The target is a DUF4145 domain-containing protein from Mesorhizobium sp. J8.

Target sequence: MTMRFDSDGRMFSTAIFPAAKIAHEDIPDPARKFLQQAYETLHAPDAAAVMAGSAVDAMLKAHKLVDGSLYSRIDDALKQNLLTDGMAKWAHSVRLGSNRPRHADEKRPHVSADEARQSVEFAEALGNFLFVLTAKIDRGIKAAEEAEKSPAT

Starting minibinder sequence: MSELRRLLRGMNFKERRKFLYREIREMQDEFIREMLEMMEKIKESGGDDDELEELFKMFDEFMKFLFKFLDEVLAMIAKIVKEKREEKKQ

The predicted pose of the binder on its target:
């Protein structure tokens, strides 16, 4: 609950929570919804980390990586050259962070705020690289190609 | 800049699409390696909140750079198309 003054100098409540980021429309569901939920739960780091892991998982499934554990599917994505080595390393970090709250990891069951933010940033980056940037390229190339075919302007 | 324009002028649209995918991927890979290296250094120093916030700012600026890079190259391709059409009118 936040407070601000009206014209009479009285305190009144306003919302000061920053608006959550909006997951890009080019990211397909269910990955987009998981990423959106990750943004909306950053104040609850365990929840955000789980949602980020779910977003990464859904993104790989959208690229037909559906067989086996998330661990093996990240490695398959690397072998197929869908992910670079750096992307795969970060994806494994997100996978591990998402497991701790879900599997009652007795050593470190809770995710810190910073760890959750890192996981959400990677999920966003992966969504951009797999879907948003490629869609932007495809639309731009298509527009230029159609312009080349058009009657003289 | 003229070298990139010359390269793009010699490509068909399928080649231009593949070129942009490769460039974005290579820039992403380089940046992620740098990010992971910086995260390791911050972890070794005890995870200072100011250092982590700077890292997240760098991530945001890199994403802006990638989108700007695409805007610029796509505009260059559009200009190439316009120039070729005007040459045909001569």
């Amino acid at each position: 609950m936040t407070m601000r003054f009206d014209s009479d100098g009285r305190m009144f409540s306003t919302a000061i929570f920053p608006a959550a980021k909006i997951a890009h429309e080019d990211i397909p569901d269910p990955a987009r919804k998981f990423l959106q939920q990750a943004y909306e739960t950053l104040h609850a780091p365990d929840a955000a980390a789980v949602m980020a892991g779910s977003a990464v998982d859904a993104m790989l499934k959208a690229h037909k990586l559906v067989d086996g554990s998330l661990y093996s599917r990240i490695d398959d994505a690397l072998k197929q050259n869908l992910l670079t080595d750096g992307m795969a390393k970060w994806a494994h970090s997100v996978r591990l962070g998402s497991n701790r709250p879900r599997h009652a990891d007795e050593k470190r069951p809770h995710v810190s705020a910073d760890e959750a933010r890192q996981s959400v940033e990677f999920a966003e980056a992966l969504g951009n690289f797999l879907f948003v940037l490629t869609a932007k390229i495809d639309r731009g190339i298509k527009a230029a190609e159609e312009a080349e075919k058009s009657p003289a302007t | 800049m003229s070298e990139l324009r010359r390269l793009l002028r010699g490509m068909n649209f399928k080649e231009r699409r593949k070129f942009l995918y490769r460039e974005i991927r290579e820039m992403q890979d380089e940046f992620i390696r740098e990010m992971l290296e910086m995260m390791e250094k911050i972890k070794e120093s005890g995870g200072d909140d100011d250092e982590l916030e700077e890292l997240f700012k760098m991530f945001d600026e890199f994403m802006k750079f990638l989108f700007k890079f695409l805007d610029e190259v796509l505009a260059m391709i559009a200009k190439i198309v316009k120039e070729k059409r005007e040459e045909k009118k001569q």

All structures here are computer models, and every effect on binding is predicted from their interfaces rather than measured.

Trial 1 makes Q28V and D29L in the binder's second helix, where Gln28 touches target Phe129 and Asp29 hydrogen-bonds to target Thr84. The pair is expected to hurt binding. Val28 still meets Phe129, and Leu29 lies against target Thr84 and Met87. The lost hydrogen bond may matter, though neither change is tested alone.

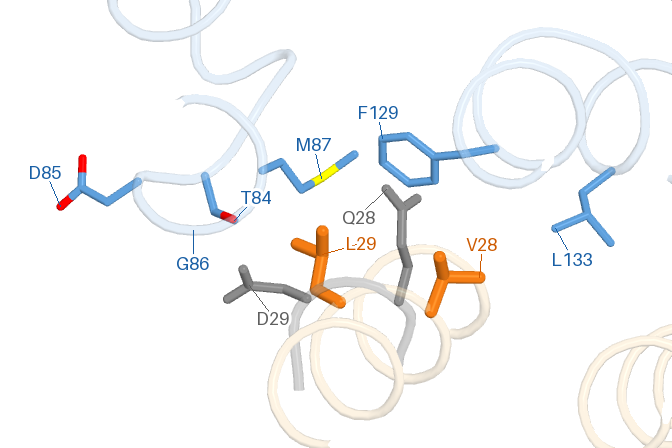
Q28V and D29L near target Thr84, Met87 and Phe129, with old side chains gray, new ones orange and target residues blue. Only one of the repeated predictions is pictured each time, with dashes for its possible hydrogen bonds; only those that persist from model to model count as bonds in the text.

Trial 2, L20M, replaces a second-helix leucine resting on target Ile137. Predicted binding is essentially unchanged, and the incumbent stays. Met20 reaches target Ile141 as well, suggesting that either hydrophobic side chain suits this patch.

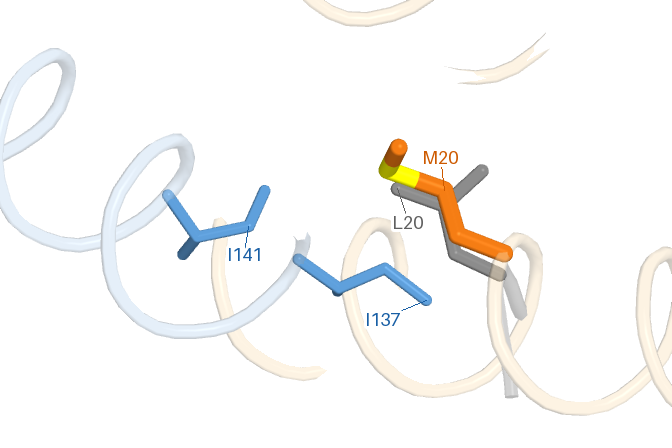
L20M beside target Ile137 and Ile141.

Trial 3 combines L20K and D29S, altering the binder's contacts with target Ile137 and Thr84, respectively. Together they are predicted to weaken binding greatly, and the model finds no reliable placement for the binder. A charge against isoleucine could be responsible, as could a serine too short to reach Thr84.

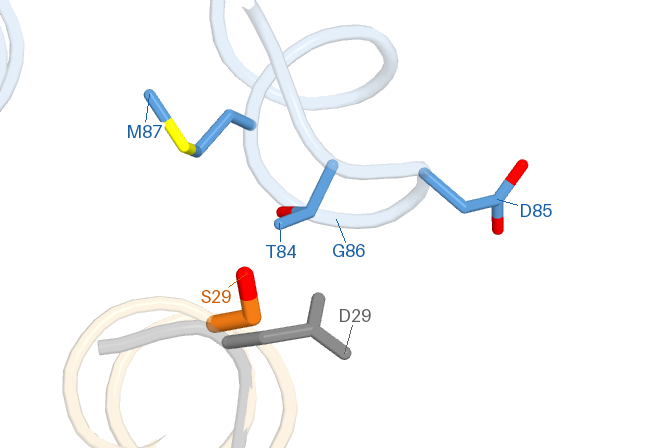
D29S, superimposed on the earlier pose, near target Thr84 and Met87.

Trial 4 makes L74H in the third helix, where the leucine touches target Lys136, Gly140 and Ile141. The change is expected to help, and this design becomes the incumbent. His74 lies against target Ile137 and Gly140 and hydrogen-bonds to the backbone of Lys136. Its ring probably preserves close packing while adding a polar anchor that leucine cannot offer.

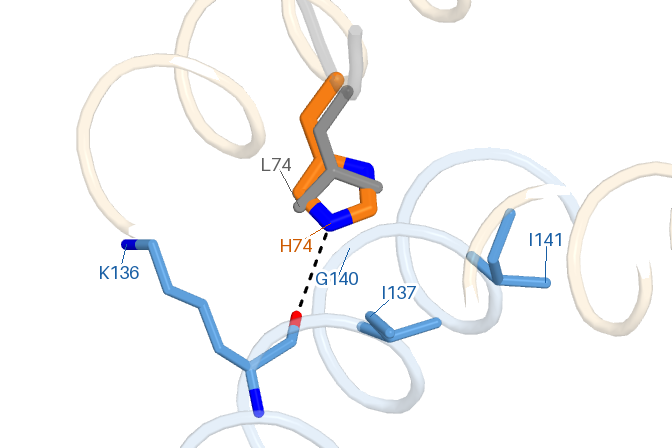
L74H among target Lys136, Ile137, Gly140 and Ile141.

Trial 5, D49S, removes a third-helix negative charge close to the similarly charged target Asp114. Binding is predicted to weaken sharply. Ser49 only grazes Asp114, the binder shifts, and binder Phe59 loses touch with target Trp90. Relieving repulsion would ordinarily be favorable, so the local contacts do not explain the result.

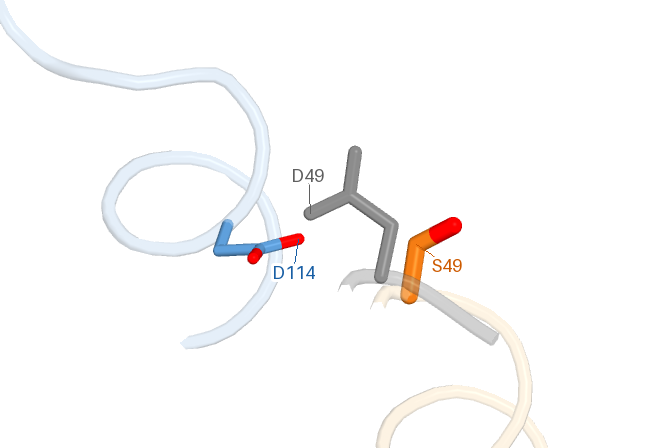
D49S beside target Asp114.

Trial 6 shortens a second-helix side chain in contact with target Leu133, through I24V. This is expected to hurt considerably. Val24 meets target Ile137 instead, and neighboring binder Arg25 loses contacts with target Leu83 and Thr84. Isoleucine's extra carbon may be needed to reach Leu133 and seat the helix.

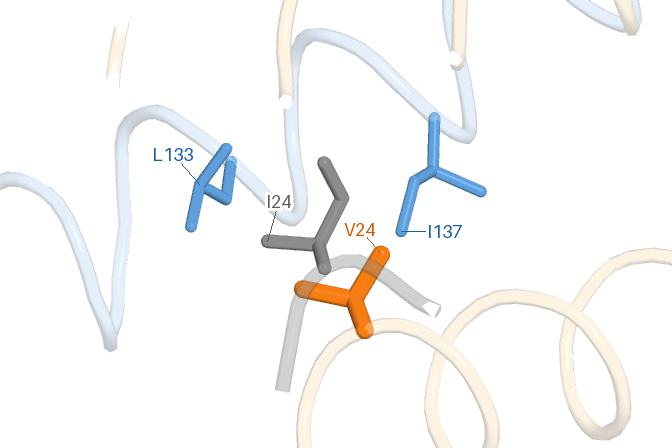
I24V near target Leu133 and Ile137.

Trial 7 pairs R17W with M35N, both in the second helix. Arg17 forms a salt bridge with target Asp138 and touches Ile141, while Met35 lies against target Trp90. The changes are predicted to weaken binding severely, leaving the binder's position uncertain. Tryptophan cannot keep the salt bridge, and asparagine is a short, polar partner for an aromatic ring, so either could contribute.

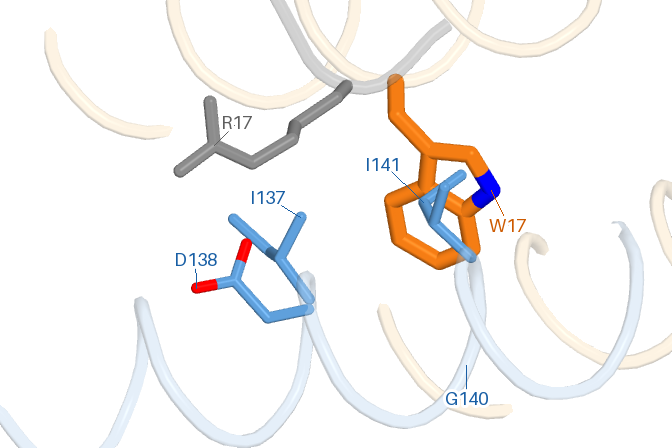
R17W, superimposed on the earlier pose, near target Asp138 and Ile141.

Trial 8 introduces L70R at a third-helix site touching target Lys136 and Ile137. It is expected to hurt badly, and no dependable arrangement of the complex emerges. Arginine presumably fits poorly because it brings positive charge next to both a lysine and a hydrophobic surface.

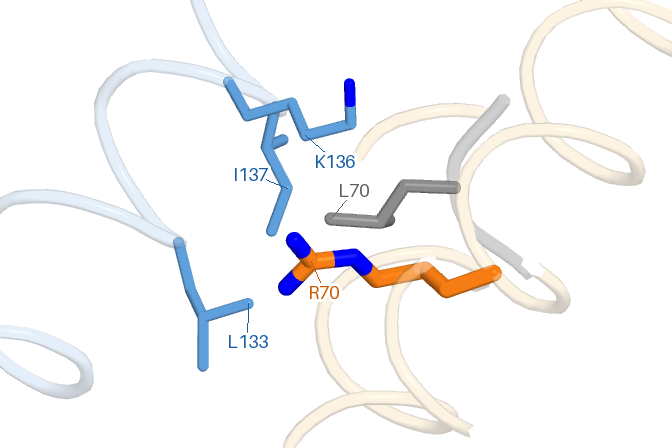
L70R, superimposed on the earlier pose, near target Leu133, Lys136 and Ile137.

Trial 9, M63T, replaces a third-helix methionine touching target Asn128 and Leu133. A large weakening of binding is predicted, and the binder cannot be placed with confidence. Threonine may be too short to span the gap, and its branching near the backbone is less favorable in a helix.

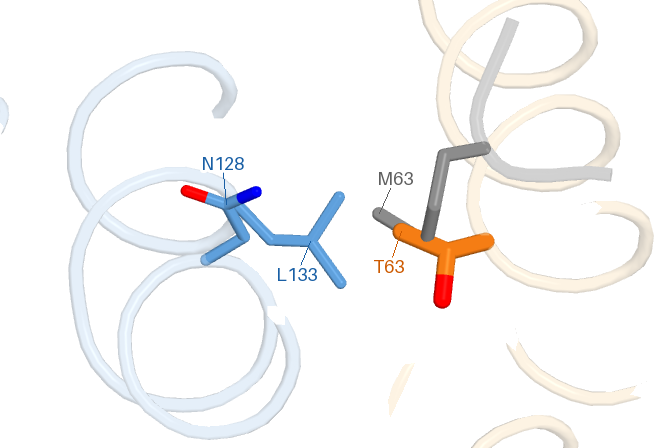
M63T near target Asn128 and Leu133.

Trial 10 makes Q28M and M63Q, where Gln28 touches target Phe129 and Met63 touches target Asn128 and Leu133. The pair is predicted to strengthen binding and joins His74 in the new incumbent. Met28 contacts both Phe129 and target Met87, while Gln63 rests against target Ala125 and hydrogen-bonds to Asn128. Methionine plausibly suits the hydrophobic patch, and glutamine, unlike threonine, combines reach with a polar tip. Their separate contributions are unknown.

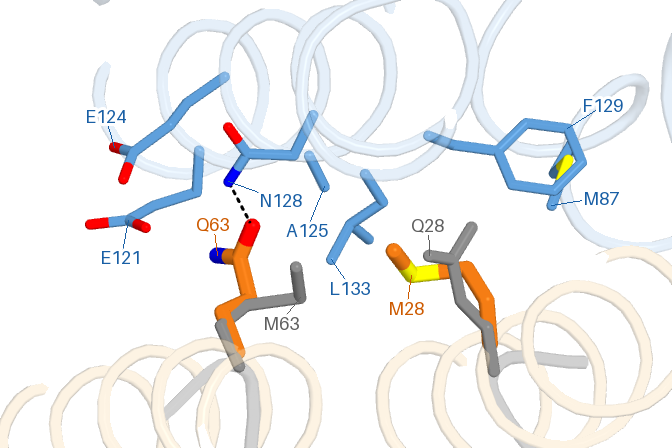
Q28M and M63Q near target Met87, Ala125, Asn128 and Phe129.

Trial 11 makes F13L in the second helix, where the ring lies along target Ile141, Ala144, Glu145 and Glu148. The expected effect is negligible, so Phe13 stays. Leu13 keeps these contacts except Ile141, suggesting that an aromatic ring is optional here.

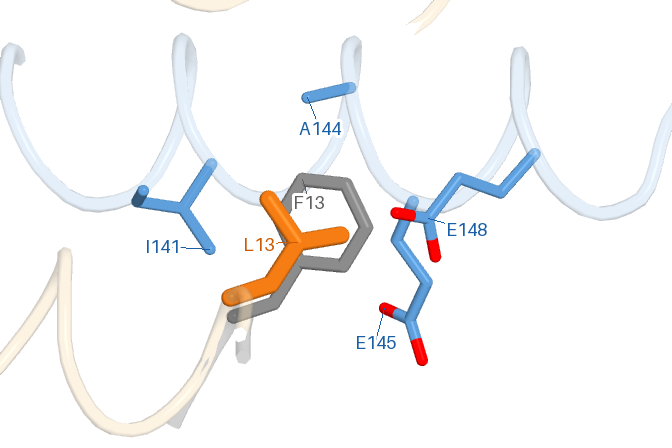
F13L beside target Ile141, Ala144, Glu145 and Glu148.

Trial 12, R85K, alters a residue late in the third helix that hydrogen-bonds to the backbone of target Ala147, Glu148 and Ser150. Binding is predicted to hold steady, and the change is not kept. Lys85 still bonds to Ala147 and Ser150 and rests against Glu148, so either long, positive donor seems adequate.

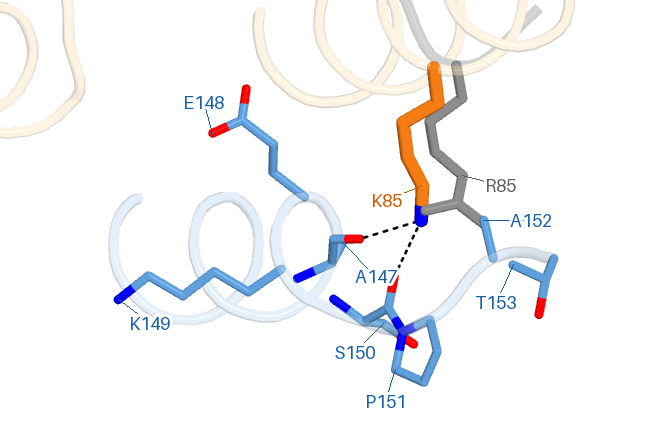
R85K near target Ala147, Glu148 and Ser150.

Trial 13 makes Y21K, replacing a second-helix tyrosine that touches target Thr134 and Ile137 and hydrogen-bonds to Asp138. This is expected neither to help nor to hurt, and the incumbent stands. Binder Lys21 keeps the Ile137 contact and forms a salt bridge with Asp138, which may offset losing Thr134.

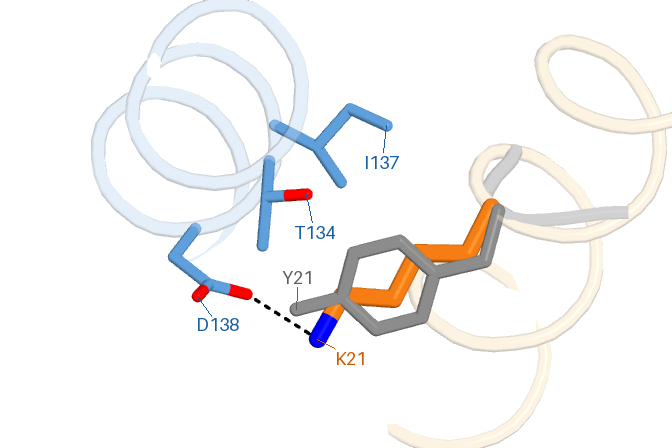
Y21K beside target Thr134, Ile137 and Asp138.

Trial 14 combines R25H and F65G. Arg25, in the second helix, hydrogen-bonds to the backbone of target Asn81 and touches Thr84 and Phe129; Phe65, in the third, has no consistent target contact. Little difference in binding is predicted, and neither change is retained. His25 loses Asn81 but keeps Thr84 and Phe129, while Gly65 also lacks a steady partner. The Asn81 bond may therefore be dispensable.

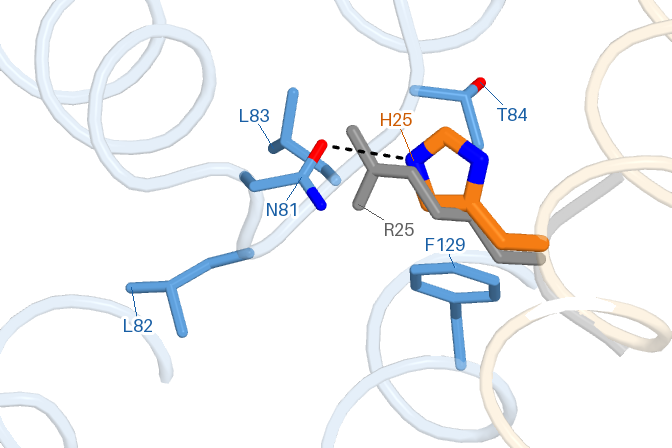
R25H near target Asn81, Thr84 and Phe129.

Trial 15 makes D29N and F67S. Asp29 hydrogen-bonds to target Thr84, and third-helix Phe67 lies across target Asn128, Val132, Leu133 and Lys136. The pair is expected to hurt and is dropped. Asn29 preserves the Thr84 bond, whereas Ser67 exchanges broad packing for a hydrogen bond to Lys136. Losing the ring is the likelier cause, although it is not isolated.

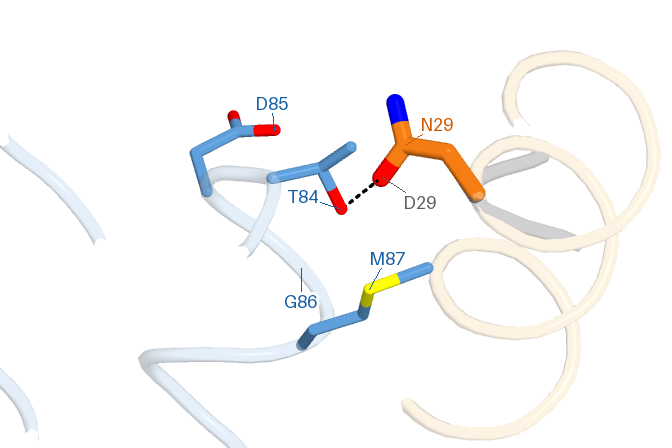
D29N near target Thr84 and Met87.

The best design overall comes from trial 10. It carries Q28M, M63Q and L74H, has a confidently modelled interface, and is predicted to bind more strongly than the start.

Final sequence: MSELRRLLRGMNFKERRKFLYREIREMMDEFIREMLEMMEKIKESGGDDDELEELFKMFDEFQKFLFKFLDEVHAMIAKIVKEKREEKKQ

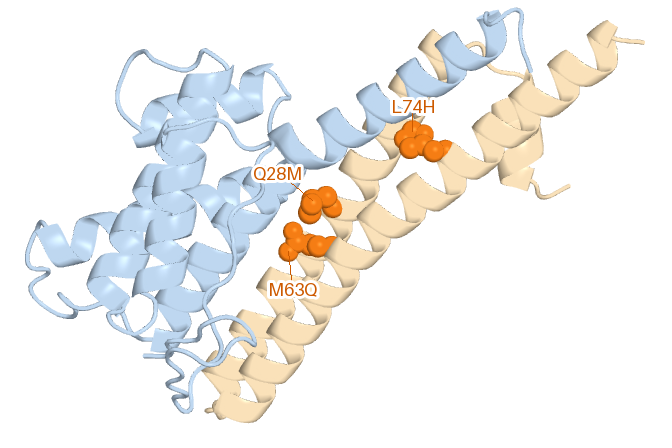
The final complex, with the target pale blue, the binder pale orange and side chains that differ from the start as orange spheres.

The predictions favor a binder that covers the target's hydrophobic surface around Phe129, Leu133 and Ile137. Binder Ile24, Leu70 and leucine or methionine at position 20 supply this cover, probably supported by Met28 and Phe67. Binder Ile32, Met35, Leu36 and Met39 lie against target Trp90 in the model, though none is tested alone.

Polar groups appear useful where they reach a partner: binder His74 to the backbone of target Lys136, Gln63 to target Asn128, and Asp29 to target Thr84. Binder Arg17 pairs with target Asp138 and is best left in place. There is more latitude at binder position 13 (phenylalanine or leucine), 21 (tyrosine or lysine) and 85 (arginine or lysine). The predictions argue against shortening position 24 or 63, placing arginine at 70, or swapping Asp49 for serine despite its like-charged neighbor on the target.